# Side chain by side chain: a nanobody against a GNAT family acetyltransferase

The target is a GNAT family acetyltransferase from Eubacteriales, possibly a single domain of the full protein. Its binding site combines a helical face rich in acidic residues with neighbouring β-strands and loops.

Target sequence: MIQNDDILNMNFYKKEKFTGSYQGMRYLIQKDQEEDAEDENVKHDIFRVTIWPGPYNFASTADDLKSSAVFPFTPEGKEQVVDWLNEQWSARRTEWPGR

Starting nanobody (VHH): QVQLQESGGGLVQPGGSLRLSCAASGFTLSDDTMIWVRQAPEKGLEWVSVIGVFSGKTYYADSVKGRFTVSRDNAKNTLYLQMNSLKPEDAAQYYCAKNDQYSGTRAKLVRGQGTQVTVSS

Predicted structure:
């Protein structure tokens, strides 16, 4: 299973994004912003995580093969990203290339 | 089509309890990570609680830990938030939500119309 320590610490994401893979599932994790529903001038920091079936990278994979989710940009949100990645891998096993 | 309908809000005294419900349709609730968010006037959207798919692992904002419990009844396709020891600062419109994860690379939260919780003495 993917562990919280496998996806680096919070300080990394302030400047960088991280791509990885787990048993046929590729993923990209990045900091992003989402507008507040009540005030478009207010923005909230979030994690955006994207997954797709391997073997190709994000740019070489068609968007209709990609799924994504958002979580708060906090240590707790990072834990939620890890849990989501593991849940998606387990729930959607037929979509990930088996080896 | 995905629909979420919150209910169970109301007026309660400080220290009181409420149980919010979120009836889901158009998807199987147990297949998705489910979220409670709230919004009070003059405040941004706050993530209150999250419940995961398989493990049922739960997360809570620090402001509600020990007082709120998220759960779900898969047979009824319904998400719950048990709110105990309510405080005036808990007053807000509460929404249940999920990620729209099959919208490609730009998922956003899908939520219902919400239910109002008011706490006053």
């Amino acid at each position: 299973m993917i562990q919280n320590d496998d996806i680096l610490n919070m300080n990394f994401y302030k400047k960088e994004k991280f791509t990885g893979s787990y048993q046929g599932m590729r993923y990209l994790i990045q900091k992003d912003q989402e507008e507040d529903a009540e005030d478009e001038n207010v923005k909230h920091d979030i994690f955006r995580v994207t997954i797709w079936p391997g073997p190709y990278n994000f740019a070489s994979t068609a968007d209709d093969l990609k799924s994504s989710a958002v979580f708060p940009f906090t240590p707790e949100g990072k834990e939620q990203v890890v849990d989501w990645l593991n849940e998606q891998w387990s729930a959607r096993r037929t979509e990930w290339p088996g080896r | 089509q995905v629909q979420l309908q919150e209910s169970g809000g109301g007026l309660v005294q400080p220290g009181g309890s409420l149980r919010l419900s979120c009836a889901a349709s158009g998807f199987t609730l147990s297949d998705d990570t489910m979220i409670w968010v709230r919004q009070a006037p003059e405040k941004g959207l706050e993530w209150v609680s999250v419940i995961g798919v398989f493990s049922g692992k739960t997360y809570y904002a620090d402001s509600v830990k020990g007082r709120f419990t998220v759960s779900r009844d898969n047979a009824k396709n319904t998400l719950y938030l048990q709110m105990n020891s309510l405080k005036p600062e808990d007053a807000a419109q509460y929404y249940c939500a999920k990620n729209d994860q099959y919208s490609g690379t730009r998922a956003k939260l899908v939520r219902g119309q919400g239910t109002q919780v008011t706490v006053s003495s």

Numbering runs sequentially along each chain and follows no antibody scheme. All structures and binding changes here come from computational prediction, and none is measured. Each trial is compared with the baseline, the best design up to that point.

## Trial 1: p.Gly52Phe

Gly52, in the binder's CDR2 loop, only grazes target Glu87. With phenylalanine here, the design ranks better and becomes the baseline.

The ring rests against target Gln80, Asp83, Trp84 and Glu87. Binder Phe54 gains a backbone hydrogen bond to that glutamate, while binder Val50 loses its packing against target Gln80. The ring probably fills space along the helix that glycine leaves empty.

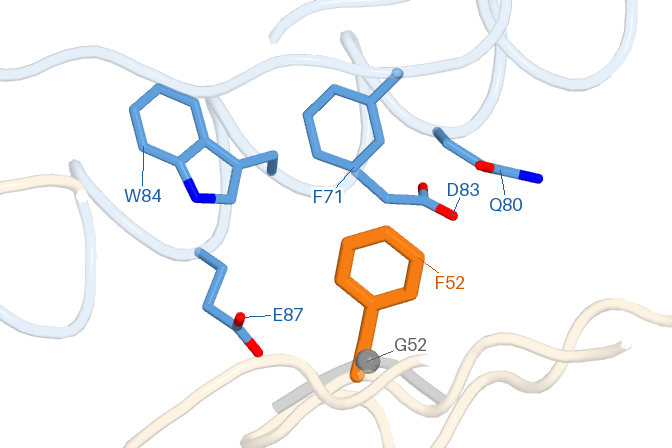
The p.Gly52Phe substitution, with the old residue in gray, the new side chain in orange and target Phe71, Gln80, Asp83, Trp84 and Glu87 in blue. Here and below, any dashes link polar atoms that lie close in one sampled model; only those that persist from model to model count as bonds in the text.

## Trial 2: p.Gln101Pro

In CDR3, Gln101 pairs backbone to backbone with target Ser68, lies against Trp84 and hydrogen-bonds to Gln88. Proline is predicted to be severely damaging, so the baseline stands.

No reliable bound arrangement emerges. Proline lacks both a backbone NH and glutamine's side-chain amide, so it plausibly breaks this link between the target's strand and helix.

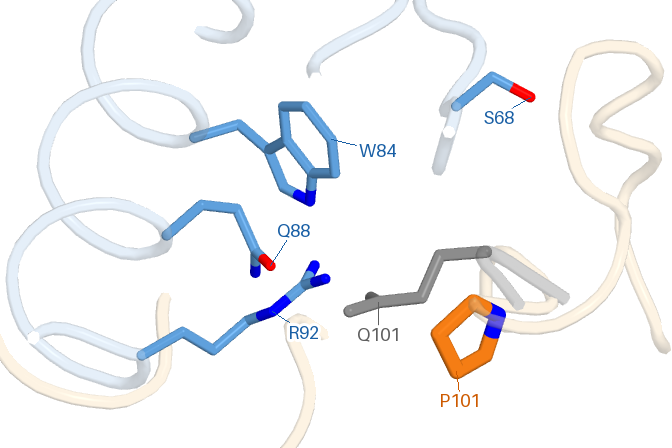
Binder p.Gln101Pro beside target Ser68, Trp84, Gln88 and Arg92.

## Trial 3: p.Tyr102Leu

The next CDR3 residue, Tyr102, leans on target Arg92. The leucine variant ranks far worse and is dropped.

Leucine finds no lasting contact, and binder Gln101 loses its backbone bond to target Ser68. Aromatic rings pack well against arginine, and this one may also steady the surrounding loop.

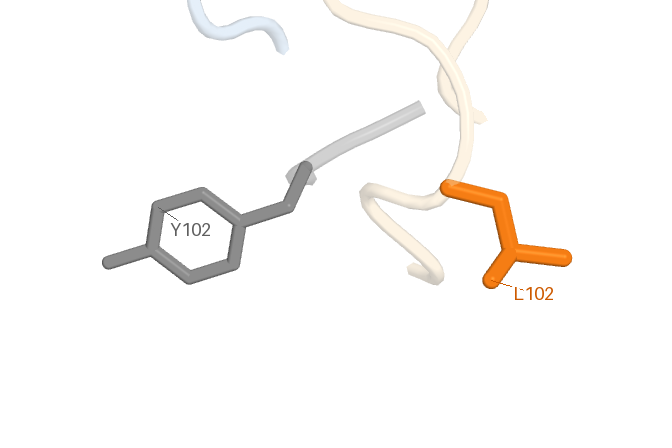
Binder p.Tyr102Leu, with the old binder laid onto the new pose and no target residue near enough to draw.

## Trial 4: p.Phe52His

Binder Phe52 covers target Gln80, Asp83, Trp84 and Glu87. Histidine in its place ranks far worse, and phenylalanine stays.

The predicted complex is too uncertain to supply contacts. Aromatic character alone seems insufficient, perhaps because histidine's smaller, polar ring is harder to remove from water.

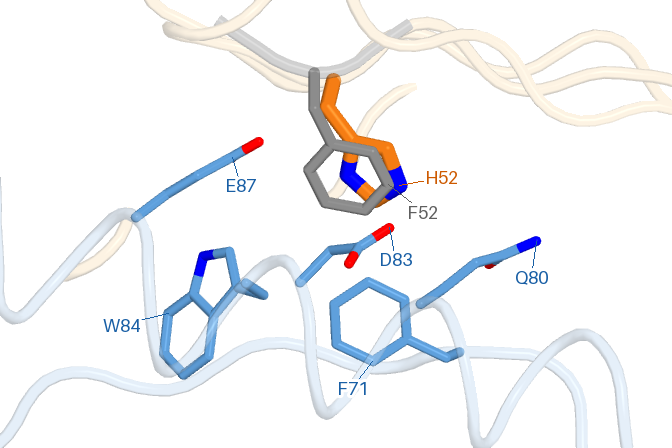
Binder p.Phe52His among target Phe71, Gln80, Asp83, Trp84 and Glu87.

## Trial 5: p.Gly104Ser

Gly104 in CDR3 hydrogen-bonds to target Ser68 through its backbone. Serine is predicted to be highly damaging and is not kept.

The binder can no longer be placed with confidence. Glycine may be needed because it fits tight spaces and adopts backbone angles that other residues resist.

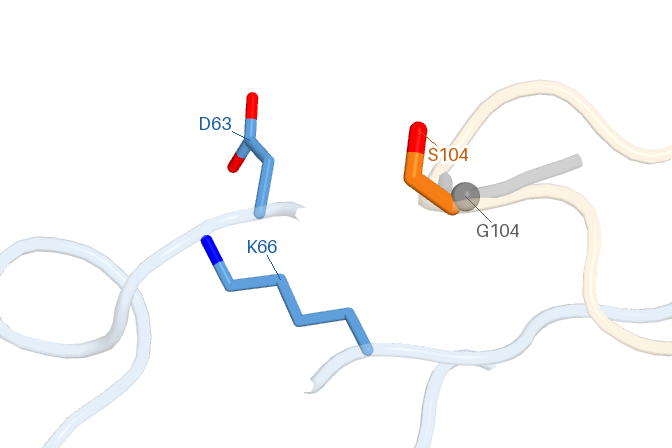
Binder p.Gly104Ser near target Asp63 and Lys66.

## Trial 6: p.Asn99His + p.Gly104Ser

Asn99 in CDR3 sits against target Ala69 and hydrogen-bonds to the backbone of Val70, while binder Gly104 bonds to target Ser68. Together, the substitutions rank far worse, leaving the baseline unchanged.

Again there is no dependable pose. Since p.Gly104Ser is already very damaging alone, this result says little about histidine.

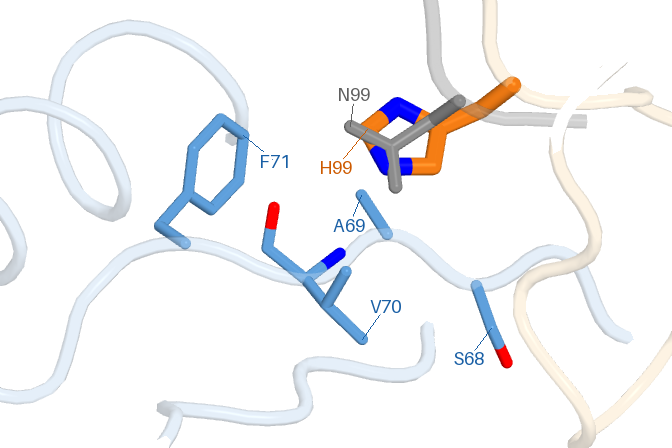
Binder p.Asn99His beside target Ser68, Ala69, Val70 and Phe71.

## Trial 7: p.Asn99Pro

This time binder Asn99, the partner of target Ala69 and Val70, changes alone. Proline ranks far worse and is discarded.

The prediction settles on no trustworthy arrangement. Proline cannot reproduce asparagine's side-chain hydrogen bond, and its ring may also distort the base of CDR3.

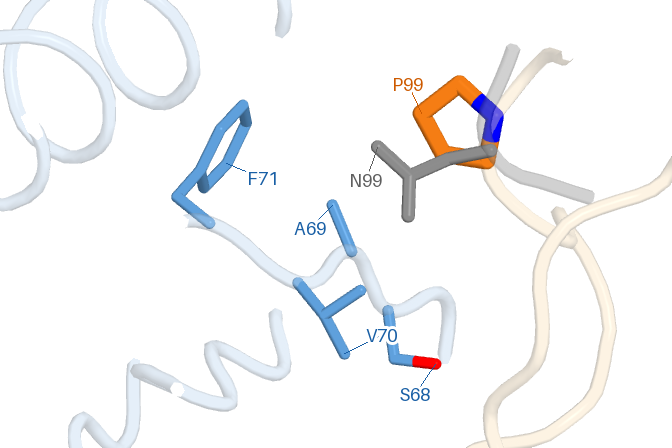
Binder p.Asn99Pro with the target strand from Ser68 to Phe71.

## Trial 8: p.Val53Gly

Val53 in CDR2 meets target Glu87 through both packing and a backbone hydrogen bond. Removing its side chain is predicted to be advantageous, and Gly53 joins the baseline.

The hydrogen bond survives, the packing goes, and binder Tyr102 picks up a contact with target Ser67. These contacts do not clearly explain the gain, though a more flexible backbone might help CDR2 settle around its Phe52.

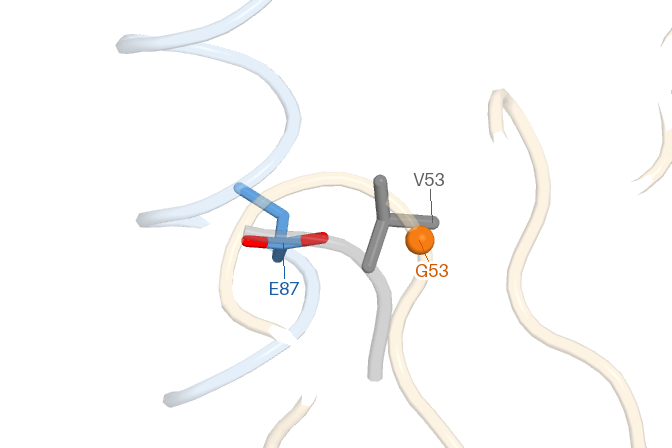
Binder p.Val53Gly next to target Glu87.

## Trial 9: p.Phe52Lys

Lysine replaces the binder ring that lies across target Gln80, Asp83, Trp84 and Glu87. The design ranks far worse, so Phe52 remains.

Lys52 forms a salt bridge with target Glu87, but the ring's packing disappears, and binder Phe54 and Ser55 lose their backbone bonds to that glutamate. Even on an acidic helix, a complementary charge apparently cannot replace a well-fitted nonpolar group.

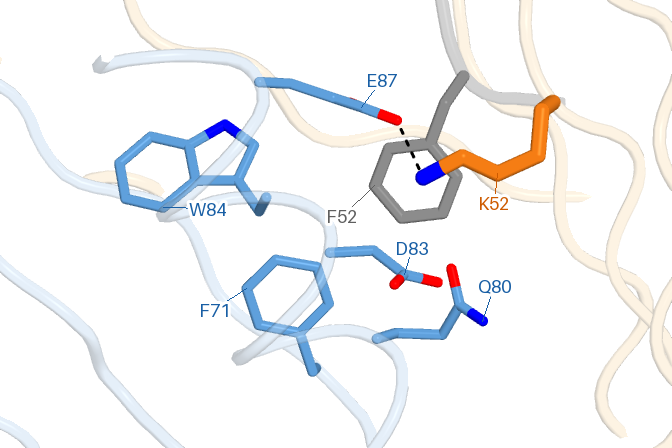
Binder p.Phe52Lys facing target Phe71, Gln80, Asp83, Trp84 and Glu87.

## Trial 10: p.Lys57Arg + p.Arg106Glu

Lys57 in CDR2 touches target Asp83 and forms a salt bridge with it. Arg106 in CDR3 pairs with target Asp32, bonds through its backbone to Ser68 and lies against the like-charged Arg48. The double substitution is predicted to be tolerated, ranking about level with the baseline, and is not carried forward.

Arg57 preserves its salt bridge, while Glu106 only brushes target Arg48 and Ser68. Relief of charge repulsion may offset the lost contacts, but the effects of the two substitutions cannot be separated.

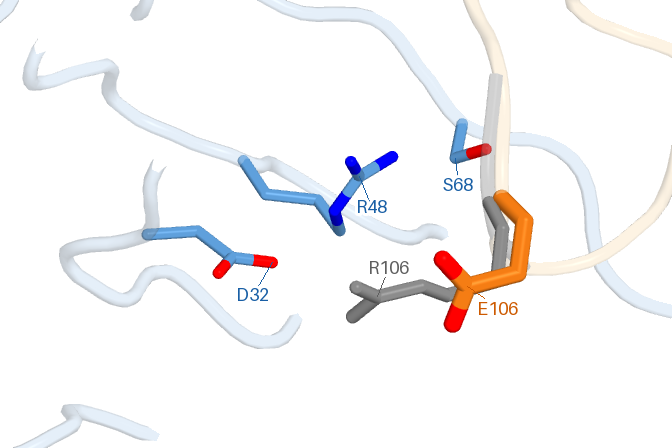
Binder p.Arg106Glu with target Asp32, Arg48 and Ser68.

## Trial 11: p.Phe54Ile + p.Thr105Pro

Phe54 in CDR2 contacts target Glu87, Ser90 and Ala91. Thr105 in CDR3 rests on target Phe58 and Lys66, with a backbone bond to Ser68. This pair ranks better, and both substitutions enter the baseline.

Ile54 retains the contacts with target Glu87 and Ala91. Pro105 keeps threonine's partners, adding packing against target Asp63 and a backbone bond to Thr50. Elsewhere, binder Lys65 gains a salt bridge to target Glu76, while binder Tyr102 loses a hydrogen bond to target Arg92. Proline may hold CDR3 in a suitable shape, although neither substitution can be credited alone.

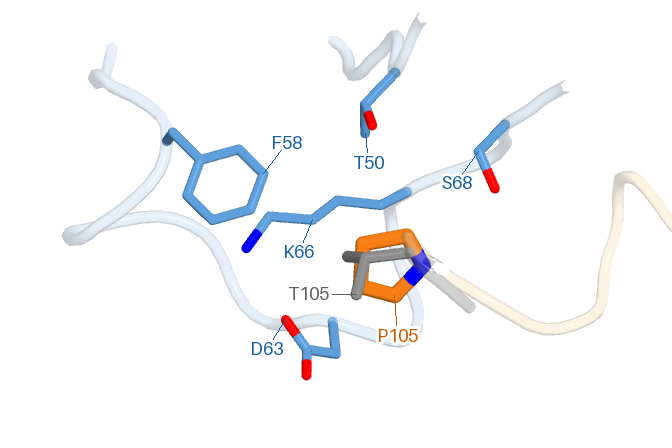
Binder p.Thr105Pro among target Thr50, Phe58, Asp63, Lys66 and Ser68.

## Trial 12: p.Phe52Gly

Binder Phe52, still seated on target Gln80, Asp83, Trp84 and Glu87, returns to its starting identity. The reversion ranks worse and is set aside.

Glycine hardly reaches target Glu87, and the salt bridge from binder Lys65 is lost. The ring's packing appears to matter even after its CDR2 neighbours have changed.

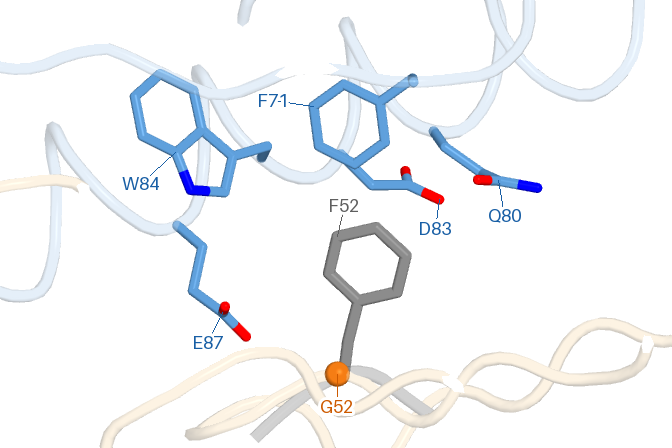
Binder p.Phe52Gly opposite target Phe71, Gln80, Asp83, Trp84 and Glu87.

## Trial 13: p.Phe52Tyr + p.Pro105Ser

Binder Phe52 occupies the helical patch around target Trp84, while binder Pro105 lies against target Phe58, Asp63 and Lys66 and bonds to Thr50 and Ser68. Changing both is predicted to be strongly damaging, and neither substitution is kept.

Tyr52 retains much of the packing and hydrogen-bonds to the backbone of target Gln80, but binder Tyr59 loses its bond to target Asp83. Ser105 still touches target Phe58 and bonds to Asp63 in place of Thr50 and Ser68. A poorly accommodated hydroxyl, a looser CDR3 or both could be responsible.

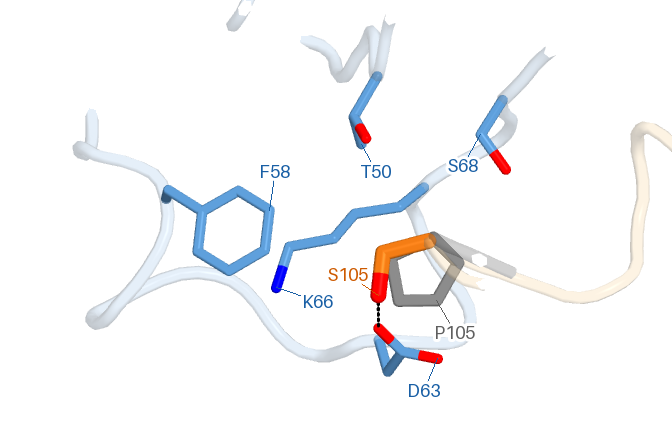
Binder p.Pro105Ser with target Thr50, Phe58, Asp63, Lys66 and Ser68.

## Trial 14: p.Tyr59Thr

Tyr59 in CDR2 stretches over target Glu79 and Gln80 and hydrogen-bonds to Asp83. Threonine ranks worse, so tyrosine stays.

Thr59 trades those contacts for a hydrogen bond to target Gln80, and binder Lys65 loses its salt bridge. The shorter side chain probably cannot match tyrosine's combination of surface and reach.

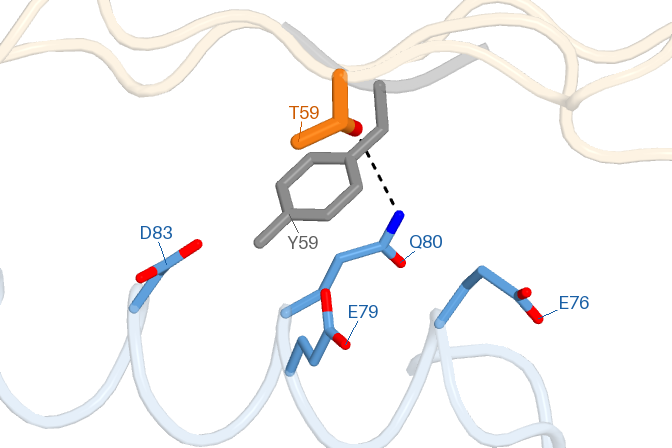
Binder p.Tyr59Thr alongside target Glu76, Glu79, Gln80 and Asp83.

## Trial 15: p.Phe52Gln

Glutamine takes the place of binder Phe52 against target Gln80, Asp83, Trp84 and Glu87. The predicted damage is large, and the baseline holds.

Gln52 reaches target Asp83 and Glu87 but loses Gln80 and Trp84. It fares worse than glycine does against the same baseline, suggesting that a polar group without good hydrogen-bond partners costs more here than an empty space.

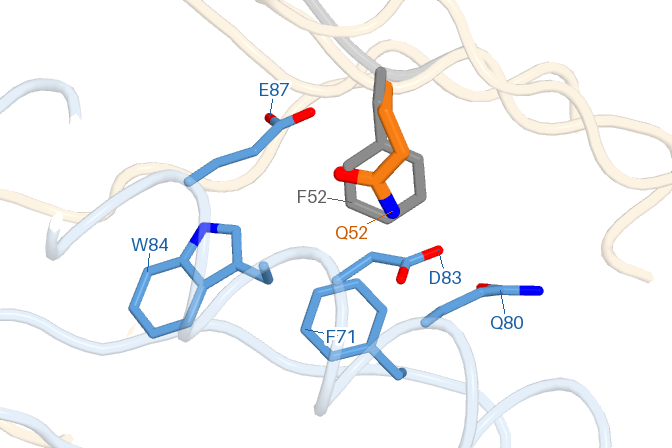
Binder p.Phe52Gln amid target Phe71, Gln80, Asp83, Trp84 and Glu87.

## Trial 16: p.Asn99Val

Binder Asn99 touches target Ala69 and uses its side chain to bond to the backbone of Val70. With valine, the design ranks far worse and is not retained.

Val99 contacts target Val70 and Phe71 and pairs backbone to backbone with the former. Binder Asp100 gains contacts, but binder Trp47 and Gln101 lose their packing against target Val70 and Trp84, respectively. The new interactions seem a poor exchange for asparagine's amide and the arrangement it supports.

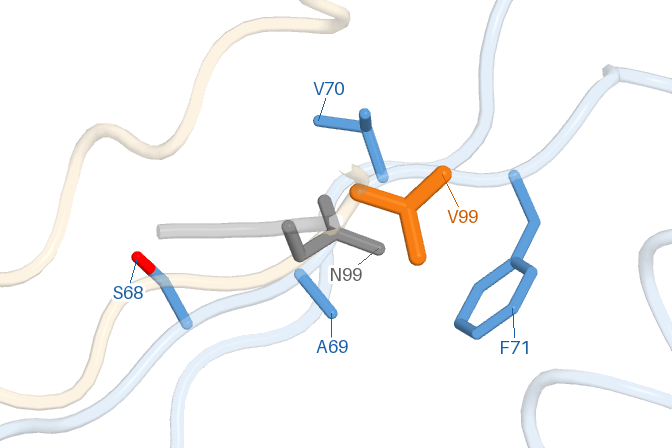
Binder p.Asn99Val against target Ser68, Ala69, Val70 and Phe71.

## Trial 17: p.Asn99Ile

Isoleucine now replaces binder Asn99 beside target Ala69 and Val70. It too ranks far worse, and asparagine remains.

Ile99 lies against target Ala69 and Phe71 and pairs with the backbone of Val70. Binder Gln101 lets go of target Trp84 and Gln88, and binder Pro105 loses its bond to target Thr50. As with valine, a branched nonpolar side chain probably shifts CDR3 away from its preferred fit.

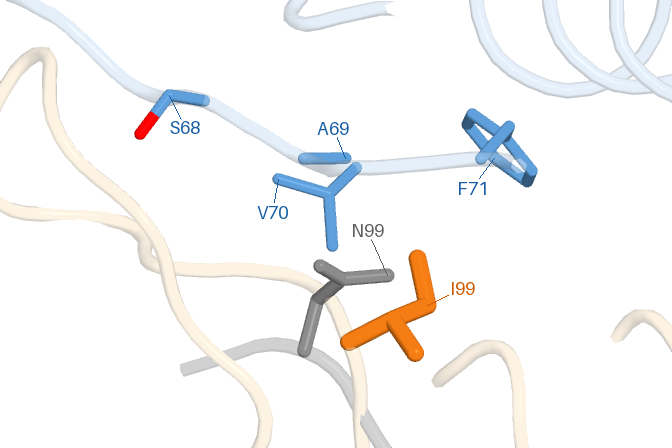
Binder p.Asn99Ile by target Ser68, Ala69, Val70 and Phe71.

## Trial 18: p.Val50Tyr

Val50 in CDR2 makes only glancing contact with target Gln80. Tyrosine is predicted to be very damaging and is left out.

Tyr50 presses against target Gln80 and hydrogen-bonds to Asp83. However, binder Trp47, Phe52 and Ile54 lose packing with target Val70, Gln80 and Glu87, respectively. The added ring likely crowds neighbours that are already well placed.

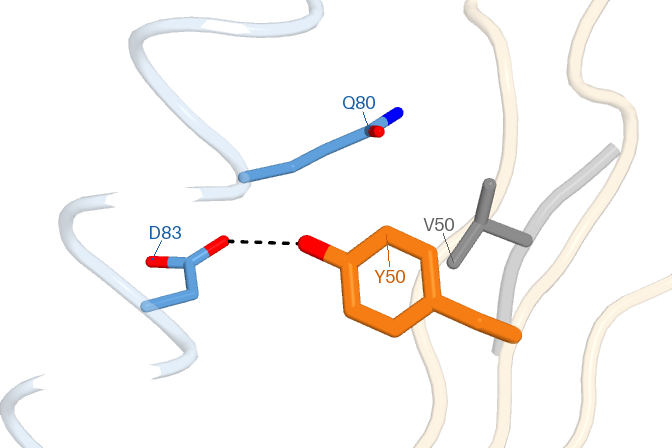
Binder p.Val50Tyr near target Gln80 and Asp83.

## What this target wants from a binder

The best design overall comes from trial 11 and carries p.Gly52Phe + p.Val53Gly + p.Phe54Ile + p.Thr105Pro. It ranks far better than the start, and its interface is predicted with confidence.

Final sequence: QVQLQESGGGLVQPGGSLRLSCAASGFTLSDDTMIWVRQAPEKGLEWVSVIFGISGKTYYADSVKGRFTVSRDNAKNTLYLQMNSLKPEDAAQYYCAKNDQYSGPRAKLVRGQGTQVTVSS

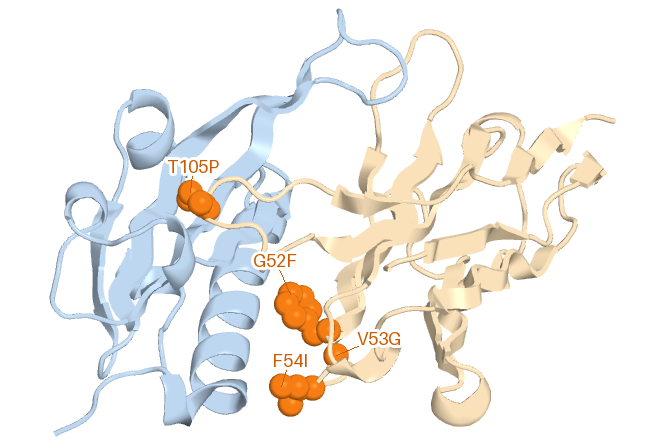
The whole final complex, with the target in pale blue, the binder in pale orange and side chains that differ from the start as orange spheres.

On the helical face, the predictions favor a nonpolar aromatic ring at binder position 52, with phenylalanine covering target Gln80, Asp83, Trp84 and Glu87. Around it, the binder does best with a compact valine at 50, glycine at 53 and a long-reaching tyrosine at 59. The CDR2 backbone bonds to target Glu87, and either lysine or arginine at binder position 57 can pair with target Asp83.

Along the strands, the predictions favor a CDR3 shaped to hydrogen-bond with target Ser68 and Val70. For the binder, that means a small amide at 99, glutamine at 101, glycine at 104 and a tyrosine ring at 102 against target Arg92. Binder Ile54 and Pro105 are supported as a pair. Framework Trp47 also covers target Val70, Phe71 and Pro72, though no trial varies it.

The binder changes to avoid, according to these predictions, are polar or charged residues at 52, a bulky ring at 50, branched nonpolar residues at 99, and proline at 99 or 101. Several low-ranking variants gain a hydrogen bond or salt bridge, so any new contact should be weighed against what the rest of the interface gives up.